# Designing a minibinder against BlaI

The target was the beta-lactamase repressor BlaI from Clostridium.

Target sequence: MEKEYSISESEWEVMKVLWKNPNRTMSFIVEQLEGRGWSYSTIKTLVKRLTDKEFVVADKSQGKNFLYKCAVKEQECKINETKNFLAKVFDNSLSMFVSTLVKESNLSKKEKEELMNIINKMEEDD

Starting binder: SLEEAKRLHRKVEKLIPRLEEFLRVLEKKKKKESEELKALRKAAENILRRLKFQRDNLSDVIEENQ

A model of the two together, with the target as the first chain:
């Protein structure tokens, strides 16, 4: 099943906590991420986004507070996120945008040609 | 699958040095950098960082399944 959503770097940190510590409360997740300097509100938002994207499952059946766990296996997630990232990098729209910025820059003709050649080689490897 | 992880790992490893070369060209003009060129450099730096992150993730997958 192909997922349209990707995991942000901040969301990834939440996933790592839950892969190591499944079925934990929001308070636990916040405590584990305390060193990141994120507010409670920020972490709550990240968990909600992951839950909406179906990477995390919330379960209230075990008590007063929701318990959270990852809905996807870590290795599968690593593979799929790499695929999604590479697809976004090599989308024709992004490639055309980058090429336009290079062409409109104050770089010399030689430098513009050098950068465009590198971009073309990256696309050929795809 | 393990074969898919290996394929993606090879692709990411080819891209990293190409993007590093791209950044080296941009670094030569950093002193006279326009806002557009600065945005391009920052985007390329972000992509490079994320490629290295994905490379490390894929290495972990491959190592754990051998």
């Amino acid at each position: 099943m192909e997922k349209e959503y990707s995991i942000s770097e901040s969301e990834w940190e939440v996933m790592k906590v839950l892969w190591k510590n499944p079925n934990r409360t929001m308070s636990f997740i916040v405590e584990q991420l305390e060193g990141r300097g994120w507010s409670y509100s920020t972490i709550k938002t990240l968990v909600k986004r992951l839950t909406d994207k179906e990477f995390v499952v919330a379960d209230k059946s075990q008590g007063k507070n929701f318990l959270y766990k990852c809905a996807v296996k870590e290795q599968e997630c690593k593979i799929n996120e790499t695929k999604n990232f590479l697809a976004k990098v090599f989308d024709n729209s992004l490639s055309m945008f980058v090429s336009t910025l290079v062409k409109e820059s104050n770089l010399s003709k030689k430098e513009k040609e050098e950068l465009m050649n590198i971009i073309n080689k990256m696309e050929e490897d795809d | 699958s393990l074969e898919e992880a290996k394929r993606l790992h090879r692709k990411v490893e080819k891209l990293i040095p190409r993007l590093e070369e791209f950044l080296r060209v941009l670094e030569k003009k950093k002193k006279k950098e326009s806002e557009e060129l600065k945005a391009l450099r920052k985007a390329a730096e972000n992509i490079l960082r994320r490629l290295k992150f994905q490379r490390d993730n894929l290495s972990d997958v491959i190592e754990e399944n051998q």

All structures and binding effects described here were predicted by computation, and none was measured.

## The binder's helices against target F85 and L115

The first variant, E21P+L51Y+E64I, was predicted to be strongly deleterious. Binder Y51 reached target V89 as well as F85, but P21 only grazed target I118, and I64 lost the hydrogen bond to target Q75. Proline may have distorted helix 1, whose L15 and R18 both left target M122. The starting binder remained the working design.

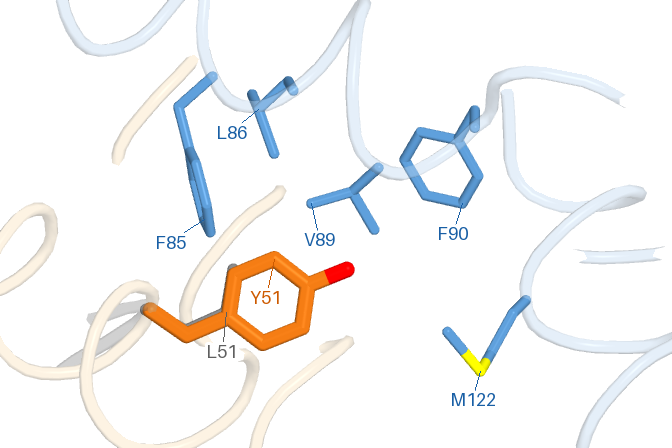
L51Y near target F85 and V89, with the old side chain gray, the new one orange and target residues blue. In every panel, a dashed line is a polar contact in that particular model; the text counts only contacts that most of the models share.

F22Y+L37N+L51F was expected to reduce affinity. Both new rings gained neighbors, Y22 adding target V98 and V102, and F51 adding target L86 and V89. N37, however, set a polar amide against target L107 in place of a leucine, a possible cost.

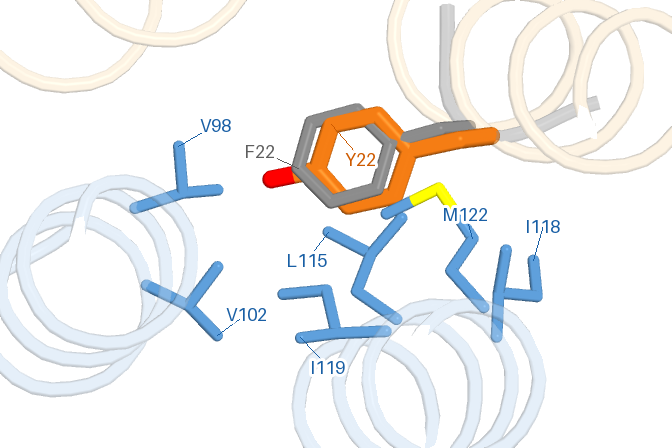
F22Y among target V98, V102, L115 and I118.

K28R+L40V+R50K was predicted to be beneficial and became the working design. R28 formed a salt bridge with target E114, where lysine had no lasting partner. The shorter V40 traded target V98 for F97 and T100, and binder F22 also gained target F97, suggesting a closer hydrophobic fit. K50 stayed on target F85. No single change could be given the credit.

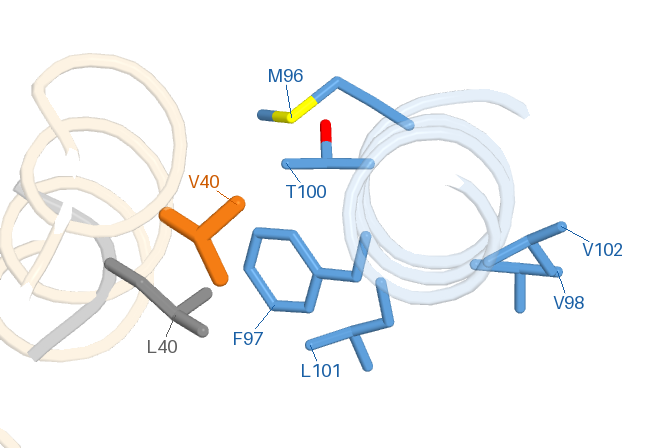
L40V beside target F97, V98 and T100.

L15V+V25L+L26W was predicted to destabilize the complex greatly. V15 lost target M122, L25 moved from target E114 and L115 to I118 and M122, and W26 added target I118. The binder shifted and its K11 lost the salt bridge to target D126, perhaps because bulk had been redistributed along helix 1.

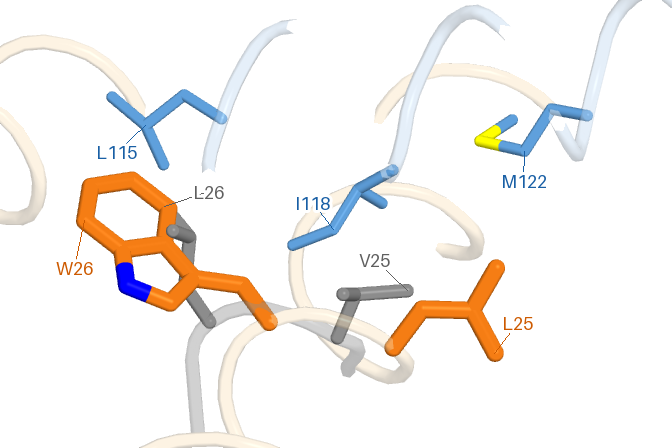
V25L+L26W near target L115, I118 and M122, with the old binder laid onto the new pose.

The prediction for L15M+V40L+A43V was neutral, so the working design stood. M15 kept target F90 and exchanged M122 for L86, while L40 added target L101 and V43 added target M96. These hydrophobic swaps seemed tolerated, and valine did not appear essential at binder position 40.

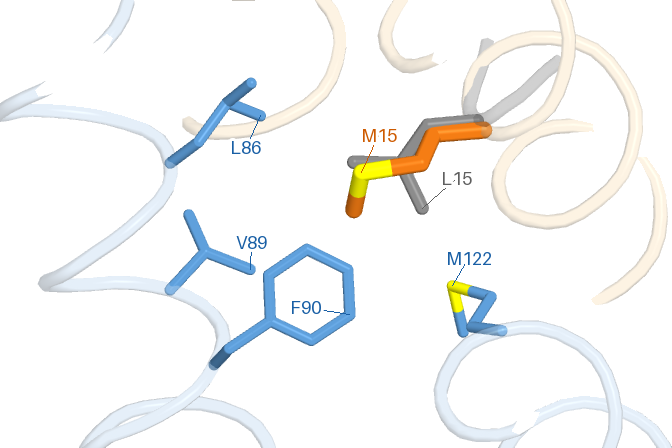
L15M among target L86, F90 and M122.

## Helix 1 and the charged edges of the site

L8Q+R28K+E33K was expected to leave affinity about the same. Q8 preserved leucine's packing and hydrogen-bonded to the backbone of target I79. K28 gave up the salt bridge to target E114, and K33 had no steady partner. Either that bridge mattered little or gains elsewhere offset its loss.

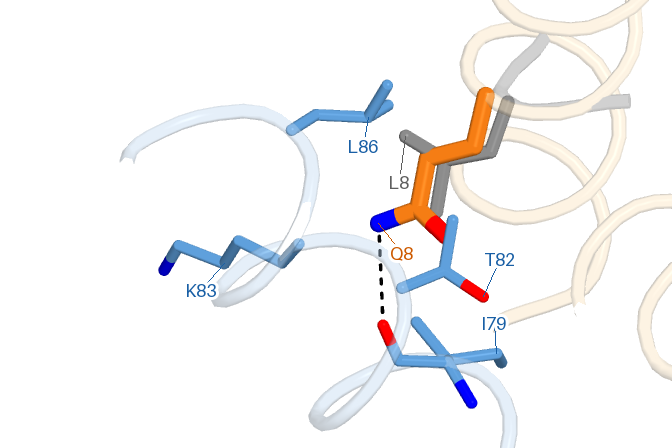
L8Q against target I79, T82 and K83.

K14Y+I47L+R49Y was predicted to be neutral. Y14 moved from target D125 to K121, and L47 kept isoleucine's contacts with target F85, V89 and F97. Y49 replaced a salt bridge to target E9 with a hydrogen bond and packing, plausibly an even trade.

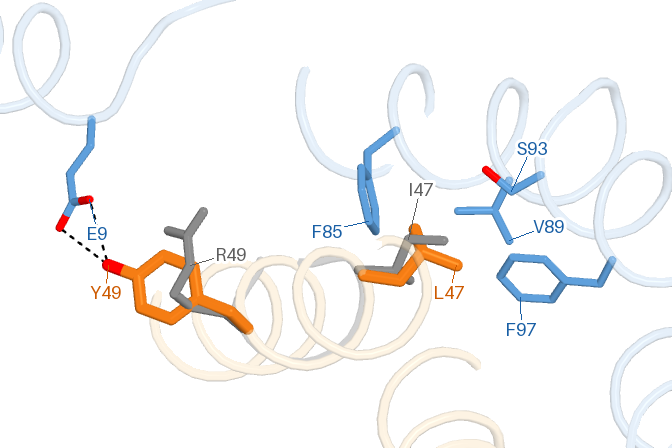
I47L+R49Y with target E9, F85, V89 and F97.

For R18V+F22Y+L58Q, a large drop in affinity was expected. The binder could not be placed reliably, so no new contacts could explain the result. In the working design, R18 had paired with target D125, F22 had sat in a hydrophobic cluster, and L58 had covered target I79 and T82, so separate regions were altered at once.

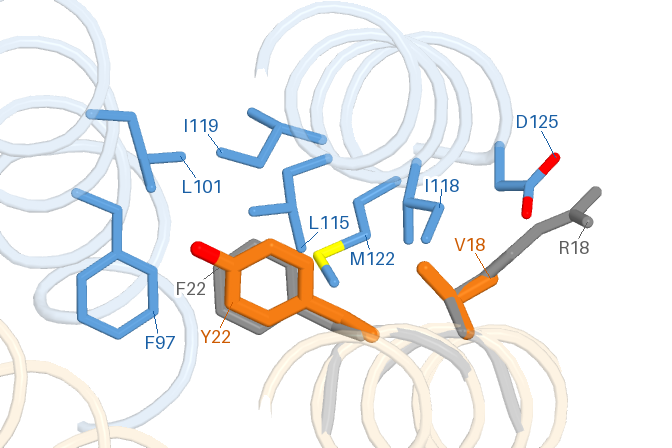
F22Y+R18V near target F97, I118, M122 and D125, with the variant laid onto the earlier design's pose.

S1I+R18F+E64N was predicted to destabilize the complex. I1 settled on target I79 and F18 added target I118, but the ring could not replace arginine's salt bridge to target D125. N64 lost the hydrogen bond to target Q75. Binder F22 also left target M122, and binder L58 left target I79, so the losses may have outweighed the new packing.

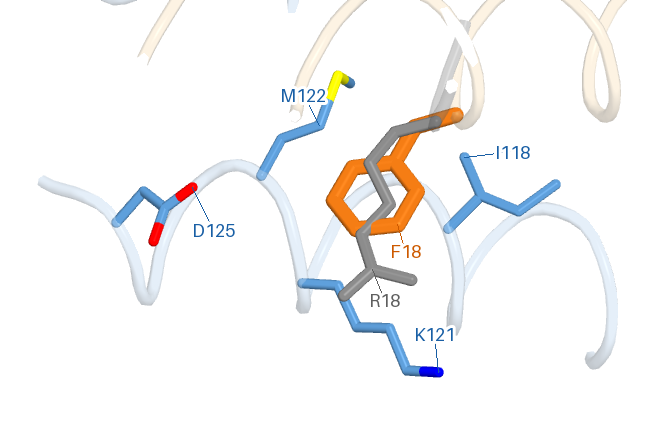
R18F beside target I118, K121, M122 and D125.

Little effect on affinity was predicted for K14R+R18L+D60E. L18 stayed against target K121 and M122, shedding both the attraction to target D125 and the repulsion from K121. R14 formed a possibly compensating salt bridge with target E124, and E60 preserved the pairing with target K78.

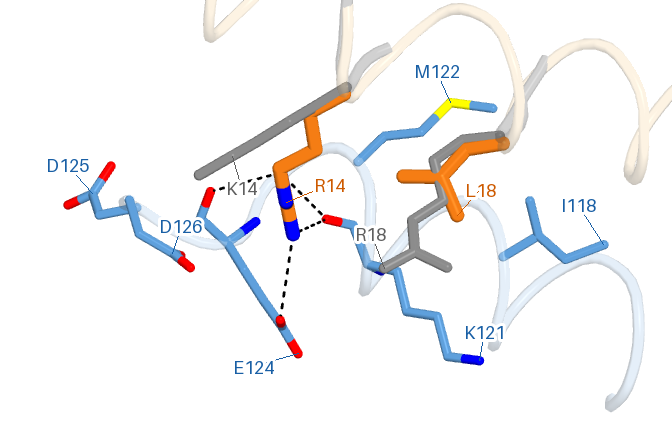
R18L+K14R near target K121, M122, E124 and D125.

## Along helix 2

L26F+E36M+F53I came out neutral in the prediction. F26 remained on target L115, while M36 removed a negative charge near target E104 and rested on T100. I53 lost the ring's contacts with target E9 and W12, which were perhaps dispensable or balanced by the charge relief.

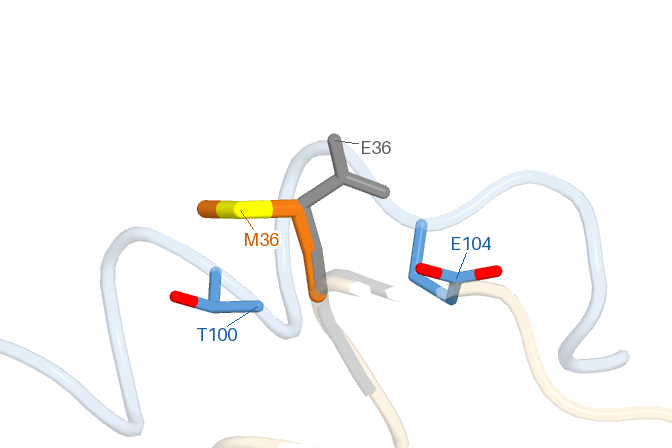
E36M next to target T100 and E104.

A5V+A43G+V61A was expected neither to enhance nor to reduce affinity. The larger V5 reached target Q75 as well as I79, whereas G43 and A61 drew back from target F97 and K78, respectively. Small packing gains and losses may have cancelled.

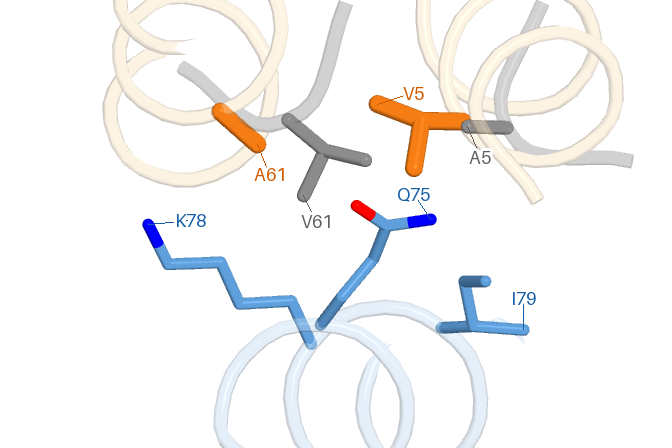
A5V+V61A around target Q75, K78 and I79.

K31D+E36A+Q54H was predicted to stabilize the complex and was carried forward as the working design. H54 kept glutamine's hydrogen bond to target T82 while extending its packing to target E81 and F85. A36 removed the like charge near target E104, and D31 had no steady target contact. Broader packing and less repulsion were both plausible reasons, though neither was tested alone.

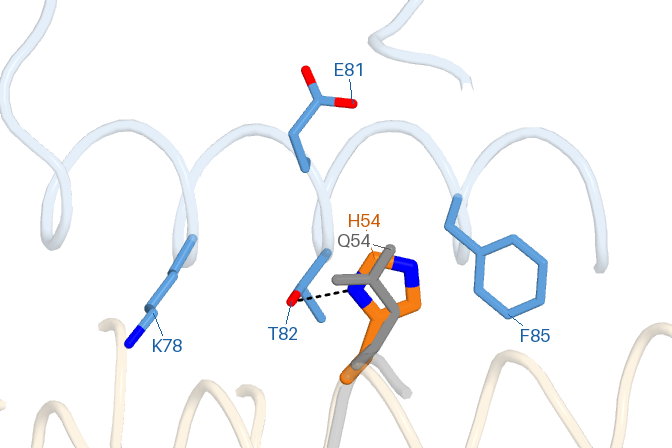
Q54H against target E81, T82 and F85.

## The hydrophobic patch around target F97 and I118

L15V+E21G+F22H was expected to reduce affinity sharply. F22 had touched target F97, L101, L115, I118, I119 and M122, and the more polar H22 held none of them. G21 lost target I118, V15 lost target M122, and the binder shifted. Helix 1 had probably lost its hydrophobic anchor, and glycine may also have weakened the helix itself.

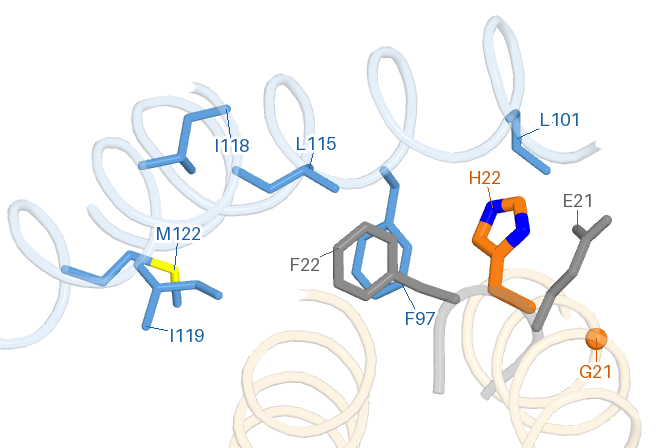
F22H+E21G near target F97, L115, I118 and M122.

F22Y+V40N+D60W was predicted to be neutral. Y22 retained the phenylalanine's neighbors except target M122, and N40 stayed on target F97 and T100. W60 exchanged the salt bridge to target K78 for packing across target E74, Q75 and K78. Tyrosine thus seemed acceptable at binder position 22, casting suspicion on its companion changes in earlier variants.

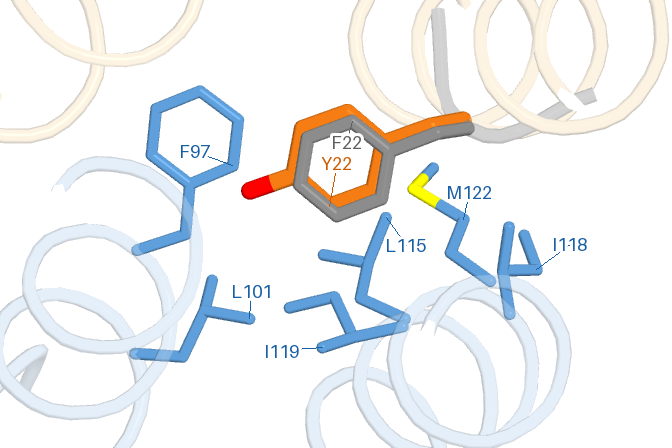
F22Y among target F97, L101, L115 and I119.

## Target Q75 to T82 and the far end of the site

R28E+L58F+E64D was predicted to be deleterious. E28 turned the attraction to target E114 into a likely repulsion, and the shorter D64 no longer held target Q75. F58 kept leucine's contacts and added target K78, but binder D60 lost its salt bridge to that lysine, possibly through crowding.

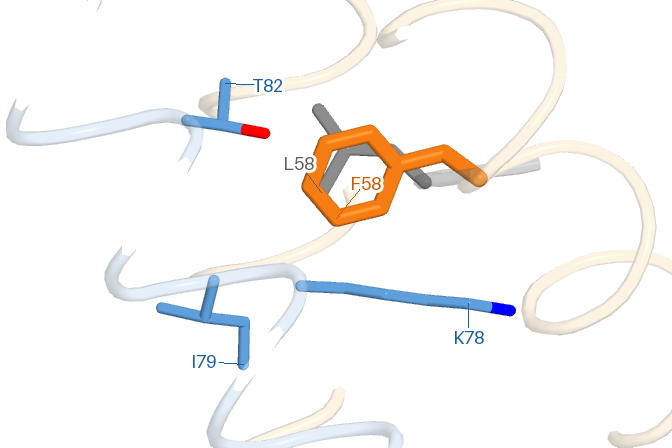
L58F beside target K78, I79 and T82.

Severe destabilization of the complex was predicted for S1F+L37D+L58K. F1 lay against target E76 and I79, but K58 left I79 and scarcely reached target T82. D37 abandoned target E104 and L107 for hydrogen bonds to S105 and the N106 backbone. Charged groups were probably poor substitutes for leucine's nonpolar packing.

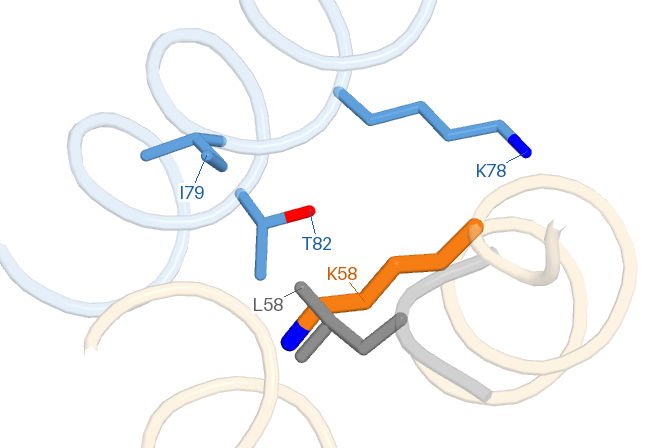
L58K with target K78, I79 and T82.

E21R+L58Q+N65T was expected to lower affinity greatly. Q58 hydrogen-bonded to target T82 and the K78 backbone but lost I79. R21 moved from target I118 to M122 in a shifted pose, and T65 lost the hydrogen bond to target Q75. Every variant with a polar residue at binder position 58 had fared badly, suggesting a need for hydrophobic contact there.

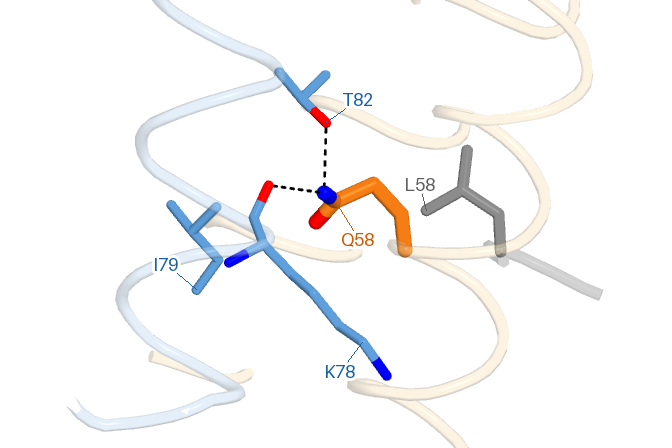
L58Q near target K78, I79 and T82.

F22D+E64R+N65Q was predicted to be highly deleterious. D22 made none of phenylalanine's contacts, as might be expected of a short, charged side chain facing a nonpolar surface. R64 found a salt bridge with target E74, but neither it nor Q65 kept a hydrogen bond to target Q75. Loss of the ring was the likeliest cause.

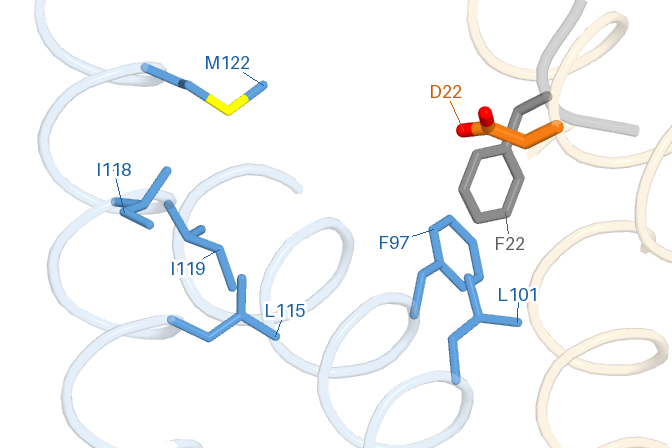
F22D facing target F97, L101, L115 and I118.

## The whole interface

The best design combined K28R+L40V+R50K with K31D+E36A+Q54H. It was expected to bind far better than the starting binder, and its interface was modelled with confidence.

Final binder: SLEEAKRLHRKVEKLIPRLEEFLRVLERKKDKESEALKAVRKAAENILRKLKFHRDNLSDVIEENQ

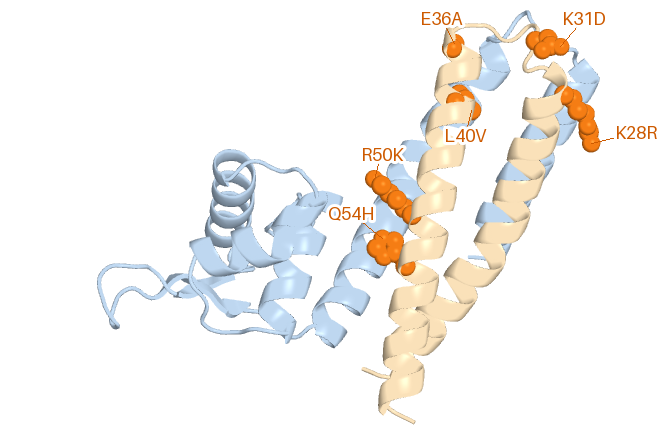
The final complex, with the target pale blue, the binder pale orange and side chains that differ from the start as orange spheres.

Because changes always came in groups, preferences at single positions remained inferences. The predictions favored hydrophobic anchors on both binder helices: phenylalanine or tyrosine at 22 for the patch around target F97 and I118, and leucine at 58 against target I79 and T82. Supporting these were leucine or methionine at binder position 15, on target F90, and leucine at 37, on target L107.

Around those anchors, the predictions favored binder H54 for both packing and hydrogen bonding at target T82, an uncharged residue at 36 near target E104, and a positive one at 28 near target E114. Binder positions 14, 40, 43 and 60 appeared permissive. The predictions argued against histidine or aspartate at 22, polar or charged residues at 37 and 58, valine at 15, proline, glycine or arginine at 21, and added bulk at 25 and 26 together. They favored keeping the hydrophobic packing over trading it for new hydrogen bonds or salt bridges.